Client: The target is bacterial 6-carboxy-5,6,7,8-tetrahydropterin synthase.

Target sequence: MYISTKRFTGYPCTHRQWRDEGHCRFVHGYSREFSFWFKAKTLDEKGWVMDFGGFKEFKTFLDDTFDHTFLANADDPELPLFEEMHKKGIVKLRVLESVGMEGTSKFLHQKMNEYLDKKTGGRVYCFRVETRENEKNSGLYEEDKSGFSAV

Starting minibinder sequence: SNMTEKEIYKEIIKLADQVAKAAAKGDNKKQRKLDKKAAKLMKESKNSHIKALYGVLKGTKEMYGDSEEGLKINEKTVELAAEEAKKLLAQ

Here is the predicted structure of the unmutated complex.
Amino acid sequence: MYISTKRFTGYPCTHRQWRDEGHCRFVHGYSREFSFWFKAKTLDEKGWVMDFGGFKEFKTFLDDTFDHTFLANADDPELPLFEEMHKKGIVKLRVLESVGMEGTSKFLHQKMNEYLDKKTGGRVYCFRVETRENEKNSGLYEEDKSGFSAV
Amino acid sequence: SNMTEKEIYKEIIKLADQVAKAAAKGDNKKQRKLDKKAAKLMKESKNSHIKALYGVLKGTKEMYGDSEEGLKINEKTVELAAEEAKKLLAQ
């Protein structure tokens, strides 16, 4: 089993945890980073798990979702105000089921594997995603696939 | 804070006019001072819409720093806060 990693950096985005009683209740932001762990049973013709130049379309998706965007929960009671802010050019609104680090990692795990299935025909699998909000904090999602696990 | 909600709303409206005038003149240094003053005032409000707009000012600073793009966004944010303040005063 071969393993490789890719990190994408430079995603300044803001969000809020509207249910939080502390600081996270306010809109706040970090430069997020996303790390992906790939595994494959075989290497490609160049001896790689994945050609990192092959992530241009996925990077476009990341840029659209996380580059200078405001991430809001689908159930946030202030969504009508945020939509008005979007219309006025105050924020680039993105409405997500989860805006936290762990939920973002699960979301990105799904999106990366959809991308890898199309690009590699299932040869490459992403088994771990990390969303880092700053030097101290991150959230991970990890899910193994039976065809790629040790037995 | 010793300010009532209505006093906060009136002061937001006044600050938004000052921000618009500074922005029209391209006086970036003055606008940065006015934006900070507006953020401090909006943070003190108990109204959920005004507090959300305070958060947006904070988030814009985090994403854009002291850039001119951030200043253009802040002018719109403070203008929207003044619109909300006018609605709240009319109730």

Consultant: Every structure and binding effect we discuss is a computed prediction, and none is measured.

Client: Binder Leu80, in helix 4, rests against target Lys88 and Ile90. Does changing leucine 80 to asparagine enhance binding?

Consultant: No, it reduces predicted binding, and no reliable bound arrangement emerges. A short, polar amide probably covers Ile90 and the carbon chain of Lys88 poorly. The starting design remains the running best.

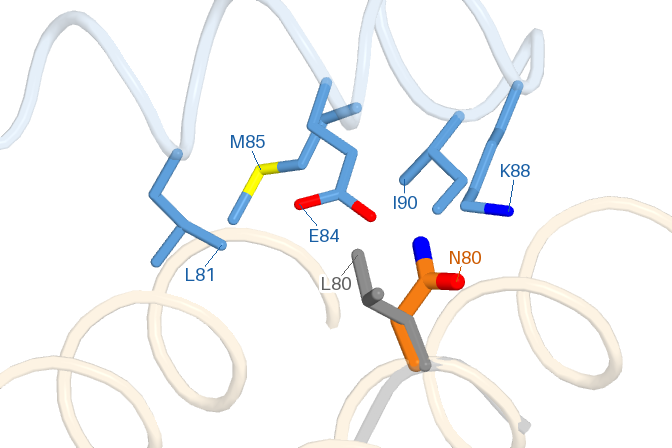
Leucine 80 to asparagine, overlaid on the earlier pose near target Lys88 and Ile90, with the old side chain gray, the new one orange and target residues blue. Dashes in these pictures mark polar contacts in a single prediction; the text follows the consensus of the predictions, so the two can differ.

Client: Binder Ser48, in helix 3, hydrogen-bonds to target Glu78. If serine 48 to tyrosine went into the binder, would the complex be more or less stable?

Consultant: Less stable, by prediction, with the binder's placement uncertain. The bulky ring likely cannot put its hydroxyl where serine's sits, so Ser48 stays.

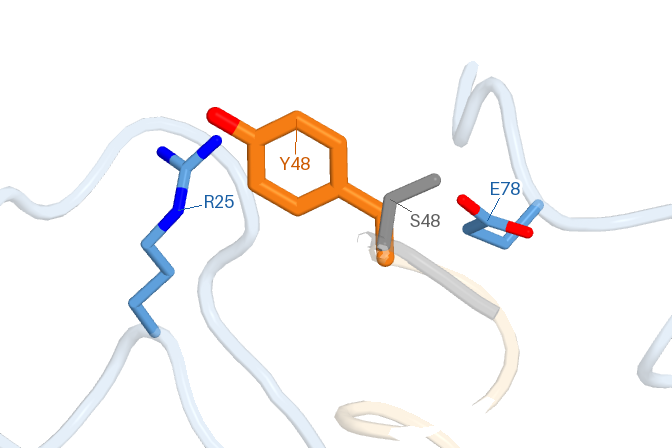
Serine 48 to tyrosine, overlaid on the earlier pose near target Arg25 and Glu78.

Client: Binder Val56, in helix 3, contacts target Met85 and Val91. Would valine 56 to aspartate bind any differently from the running best?

Consultant: Yes, it is predicted to bind more weakly, without a well-defined complex. Burying a charge against these nonpolar side chains is probably costly.

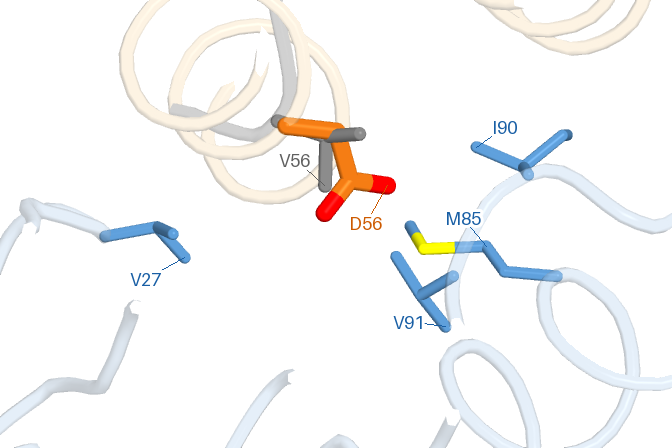
Valine 56 to aspartate, overlaid on the earlier pose near target Met85, Ile90 and Val91.

Client: Binder Gly55, in helix 3, just grazes target Val27. Is glycine 55 to isoleucine affinity-enhancing, affinity-reducing or neutral?

Consultant: Affinity-reducing in the predictions, which find no dependable fit. There may be too little room for a branched side chain where the helix passes this target loop.

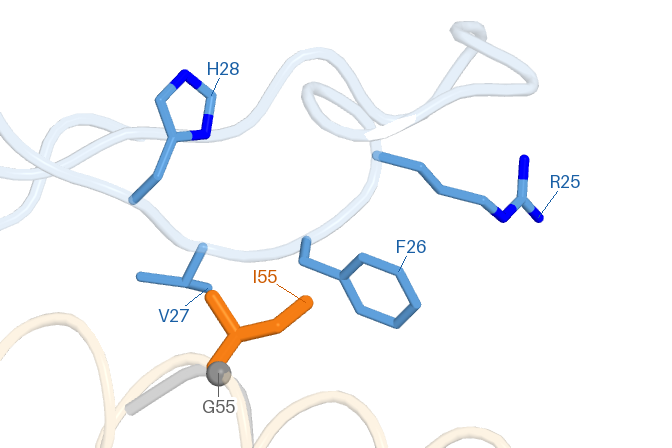
Glycine 55 to isoleucine, overlaid on the earlier pose near target Phe26 and Val27.

Client: Binder His49, in helix 3, leans on target Leu81. Imagine changing only histidine 49 to glutamine. How would affinity compare?

Consultant: Predicted affinity is lower than for the running best, and the docking becomes unclear. Glutamine may offer Leu81 less packing surface. None of these substitutions is carried forward.

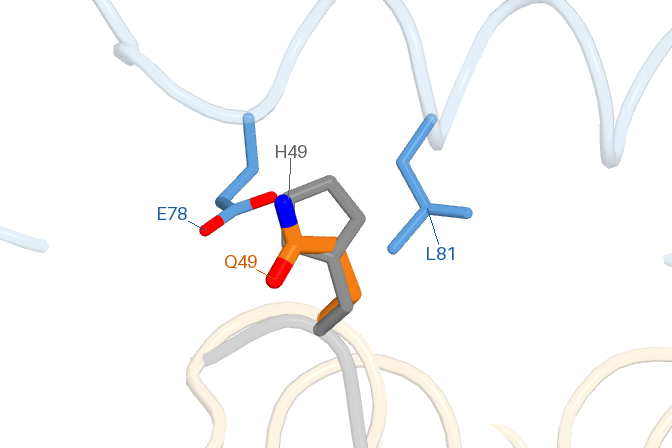
Histidine 49 to glutamine, overlaid on the earlier pose near target Glu78 and Leu81.

Client: Binder Tyr54, in helix 3, lies against target Phe26. Should tyrosine 54 to arginine be considered a downgrade?

Consultant: No, it is a large predicted upgrade and becomes the running best. Arg54 makes no persistent target contact, while binder Met63 gains a backbone hydrogen bond to target His68. The binder may settle a little differently, but the contacts at position 54 do not explain the gain.

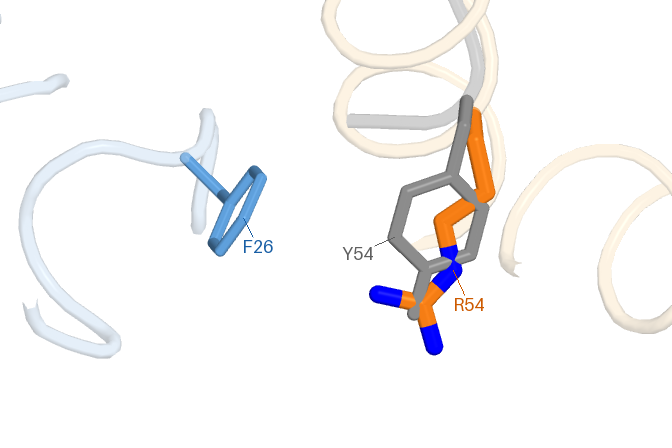
Tyrosine 54 to arginine, shown with target Phe26.

Client: In this new running best, binder Leu80 contacts target Ile90. Does leucine 80 to lysine enhance binding?

Consultant: No, predicted binding falls sharply, and the binder has no clear resting place. Lysine would bring a positive charge beside nonpolar Ile90 and near target Lys88, both plausibly unfavorable.

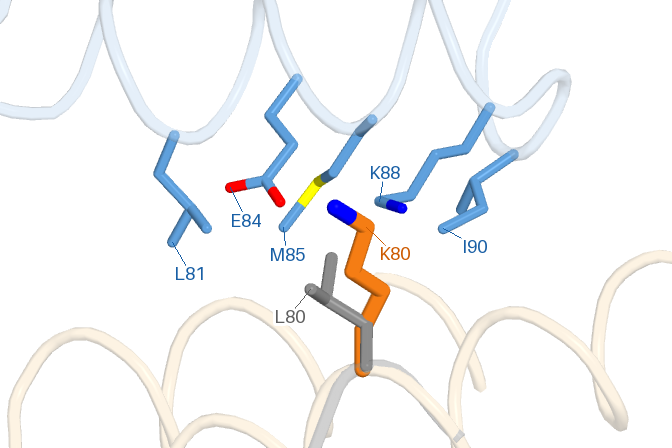
Leucine 80 to lysine, overlaid on the earlier pose near target Lys88 and Ile90.

Client: With leucine 80 to alanine at that same contact with target Ile90, would the complex be more or less stable?

Consultant: Much less stable, as modelled, again without a trustworthy arrangement. Alanine is nonpolar and suits a helix, so the likely problem is that its methyl group cannot reach across. Leu80 stays.

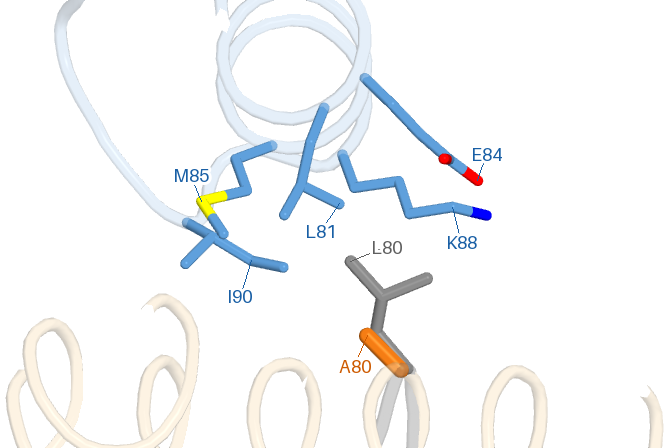
Leucine 80 to alanine, overlaid on the earlier pose near target Met85, Lys88 and Ile90.

Client: Binder Glu84, in helix 4, sits close to the target's own Glu84. Would glutamate 84 to isoleucine change how the binder holds on?

Consultant: Yes, it is expected to bind more strongly, and Ile84 joins Arg54 in the running best. The isoleucine only brushes target Leu81, and binder Lys76 loses a hydrogen bond to the backbone of target Lys88. The benefit therefore probably comes from relieving repulsion between negative charges more than from new packing.

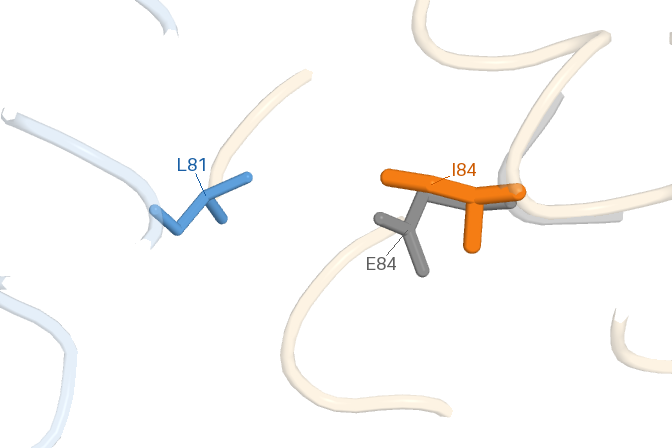
Glutamate 84 to isoleucine, shown with target Leu81.

Client: Binder Tyr64, in helix 3, presses against target His68. How would you classify tyrosine 64 to alanine?

Consultant: Strongly affinity-reducing, by prediction. Ala64 has no lasting contact with the target. Binder Met63 also loses its backbone hydrogen bond to His68, and binder Glu62 leaves target Gly29. The ring seems to steady this whole stretch of the interface, and it is retained.

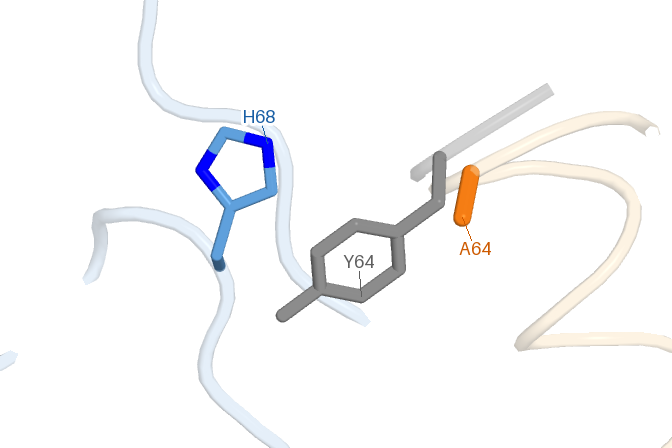
Tyrosine 64 to alanine, shown with target His68.

Client: Binder Ile73, in helix 4, meets target Ile90. Suppose a variant differs from the running best only by isoleucine 73 to phenylalanine. How does its affinity compare?

Consultant: Its computed affinity is far lower, with no convincing bound geometry. Both side chains are hydrophobic, which suggests that shape matters here and the larger, rigid ring does not fit.

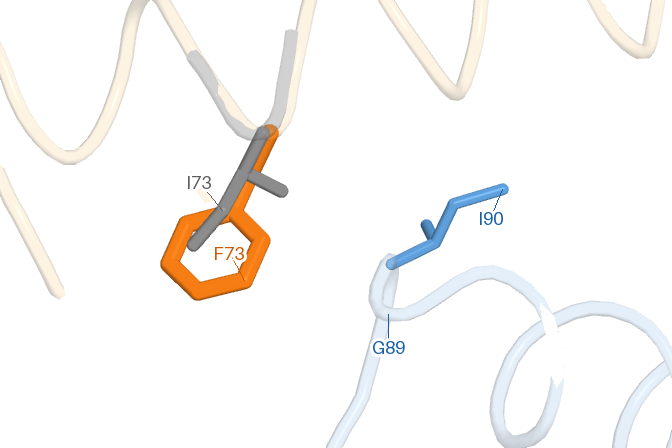
Isoleucine 73 to phenylalanine, shown with target Gly89 and Ile90.

Client: Binder Ala52, in helix 3, makes only glancing contact with target Val27, Leu81 and Phe82. Is alanine 52 to isoleucine a downgrade?

Consultant: No, it is a predicted upgrade, carried forward with Arg54 and Ile84. Ile52 nestles against target Glu78, Leu81 and Phe82, apparently filling space that alanine leaves open. That seems to outweigh two losses: the hydrogen bond from binder Ser48 to Glu78, and the contact of binder Glu62 with target Gly29.

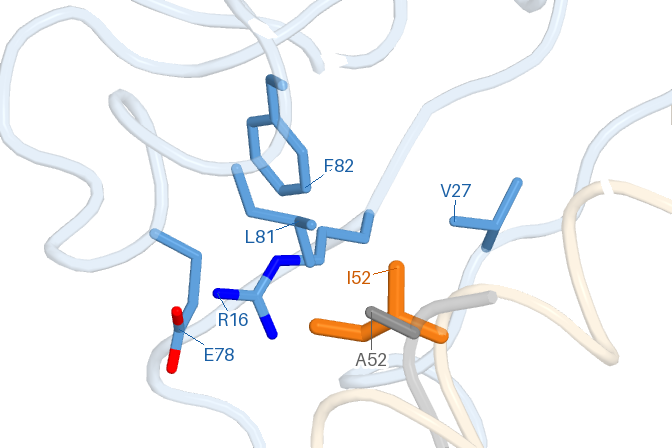
Alanine 52 to isoleucine, shown with target Val27, Glu78, Leu81 and Phe82.

Client: Binder Leu80 now touches both Lys88 and Ile90 on the target. Does leucine 80 to histidine enhance binding?

Consultant: No, predicted binding is essentially unaltered. His80 keeps both contacts, reaches target Glu84 and hydrogen-bonds to Lys88. Binder Val56 and Thr77 also pick up target Val91 and Ile90, respectively. The ring plausibly supplies enough bulk without a full charge, but the extra contacts bring no net gain, so the running best keeps leucine.

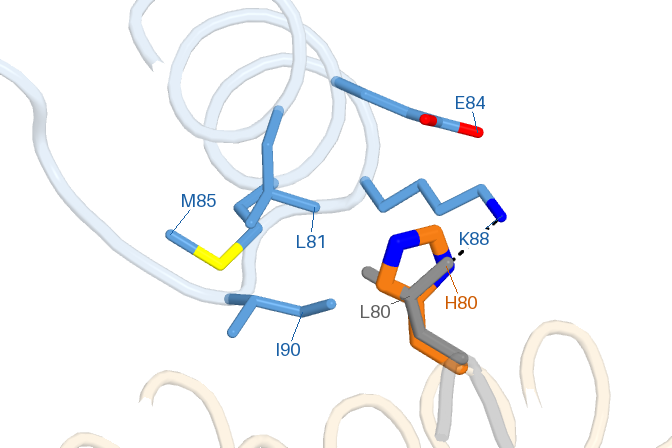
Leucine 80 to histidine, shown with target Glu84, Lys88 and Ile90.

Client: Binder Glu83, in helix 4, forms a salt bridge with target Lys88 but lies near the like charge of target Glu84. Would glutamate 83 to aspartate make the complex more or less stable?

Consultant: About equally stable, as modelled. The shorter Asp83 has no regular partner on the target, so losing an attraction and a repulsion together may cancel out. Glu83 stays.

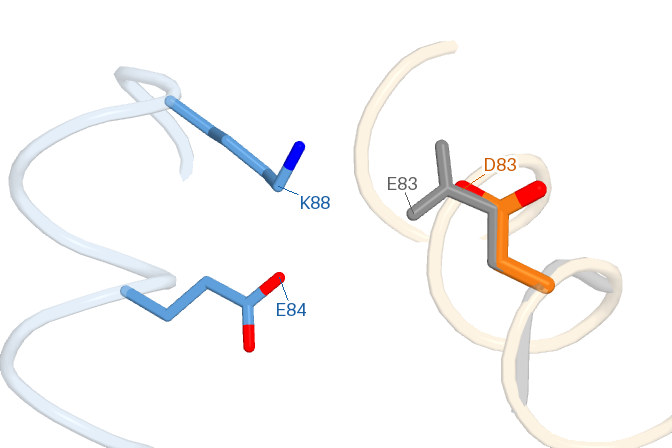
Glutamate 83 to aspartate, shown with target Glu84 and Lys88.

Client: Binder Val56 currently rests on target Met85. Would valine 56 to glutamate bind any differently from the running best?

Consultant: Yes, more weakly in the predictions. Glu56 reaches target Met85, Ile90 and Val91, but these nonpolar side chains cannot replace the water a carboxylate gives up. As with aspartate, burying the charge is the likely cost, and valine stays.

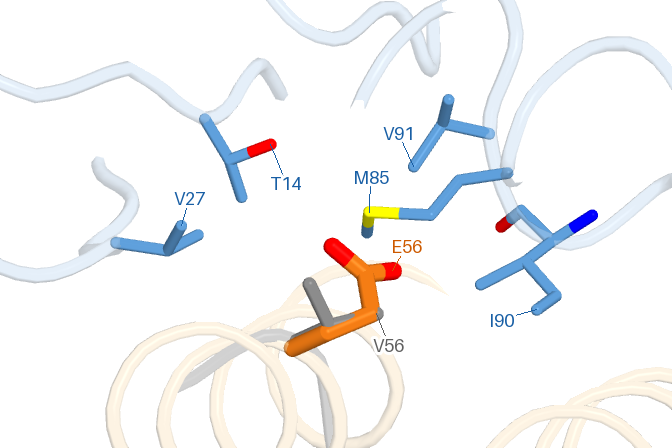
Valine 56 to glutamate, shown with target Met85, Ile90 and Val91.

Client: Binder Arg54 has no consistent contact with the target. Is the reversal, arginine 54 to tyrosine, affinity-enhancing, affinity-reducing or neutral?

Consultant: Neutral, by prediction, so Arg54 remains. Tyrosine now makes no sustained contact either, even with target Phe26. Arginine's earlier advantage appears to depend on the surrounding sequence, since it is not evident with binder Ile52 and Ile84 present.

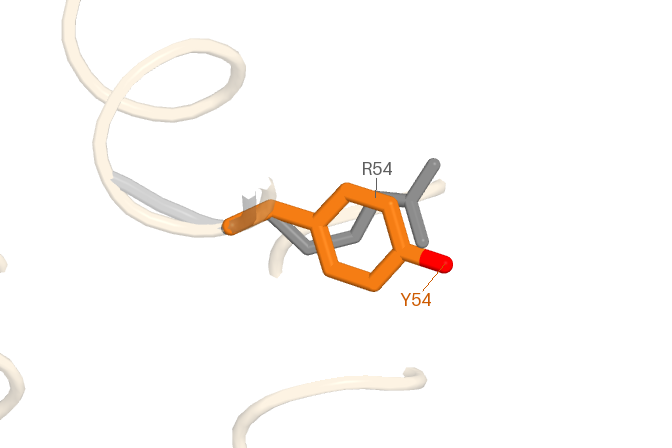
Arginine 54 to tyrosine, with no target residue near enough to draw.

Client: Binder His49 now hydrogen-bonds to target Glu78 as well as touching Leu81. Imagine changing only histidine 49 to arginine. How would affinity compare?

Consultant: Predicted affinity is roughly unchanged. Arg49 lies along both residues and forms a salt bridge with Glu78, while binder Ile52 loses contact with target Leu81. Arginine seems to fill the same dual role, packing while offering a polar partner. His49 is kept.

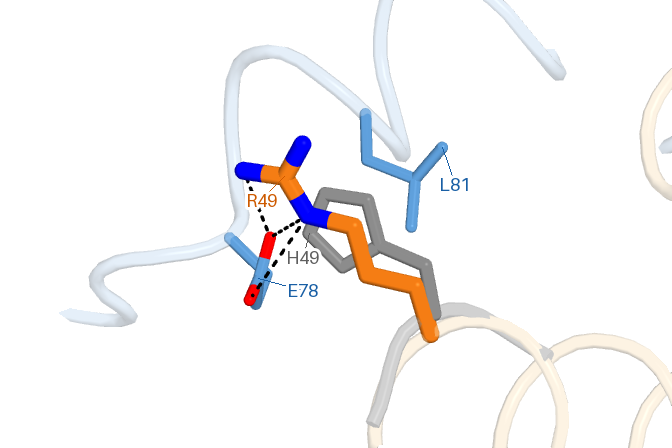
Histidine 49 to arginine, shown with target Glu78 and Leu81.

Client: Binder Met63, in helix 3, sits against target Pro12, Cys13, Thr14 and His68, with a backbone hydrogen bond to His68. Should methionine 63 to leucine count as a downgrade?

Consultant: No, the predictions make it a lateral move. Leu63 preserves all those contacts, probably because it is similarly sized and nonpolar, and a backbone bond needs no particular side chain. Met63 stays.

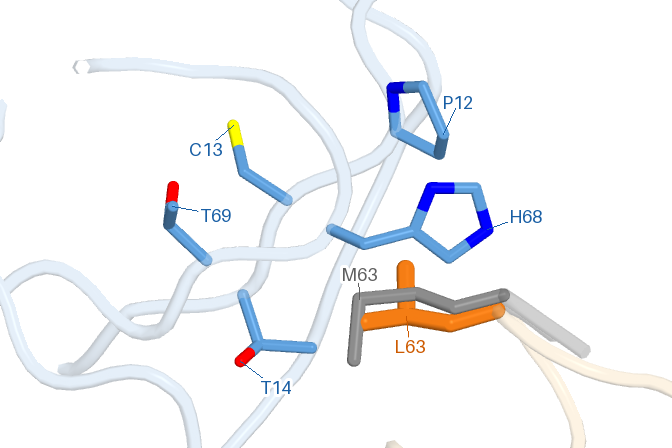
Methionine 63 to leucine, shown with target Pro12, Cys13, Thr14 and His68.

Client: Which design is best overall?

Consultant: The one combining alanine 52 to isoleucine, tyrosine 54 to arginine and glutamate 84 to isoleucine. It is predicted to bind far better than the start, with a well-defined modelled interface.

Its sequence: SNMTEKEIYKEIIKLADQVAKAAAKGDNKKQRKLDKKAAKLMKESKNSHIKILRGVLKGTKEMYGDSEEGLKINEKTVELAAEIAKKLLAQ

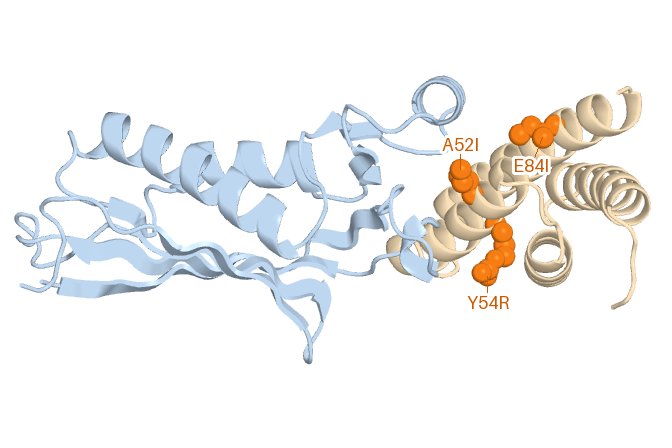
The whole final complex, with the target pale blue, the binder pale orange and side chains that differ from the start as orange spheres.

Client: What does this target want from a binder?

Consultant: The predictions favor well-fitted, mostly nonpolar side chains along two binder helices. On helix 3, they favor isoleucine at 52 against target Leu81 and Phe82, and valine at 56 against target Met85. Position 49 suits histidine or arginine, which pair with target Glu78 while covering Leu81. Farther along, methionine or leucine at 63 fits the target strand from Pro12 to Thr14, and tyrosine at 64 supports the contact with target His68.

On helix 4, they favor isoleucine at 73 and leucine or histidine at 80, both meeting target Ile90, and an uncharged isoleucine at 84 in place of an acid near target Glu84. Arginine at binder position 54 helps in one setting only, so it is not a general requirement.

In the binder, the predictions argue against acids at 56, glutamine at 49, alanine at 64, and asparagine, lysine or alanine at 80. They also disfavor the added bulk of tyrosine at 48, isoleucine at 55 and phenylalanine at 73. A larger side chain appears to pay off only where there is room for it and its chemistry matches the target surface.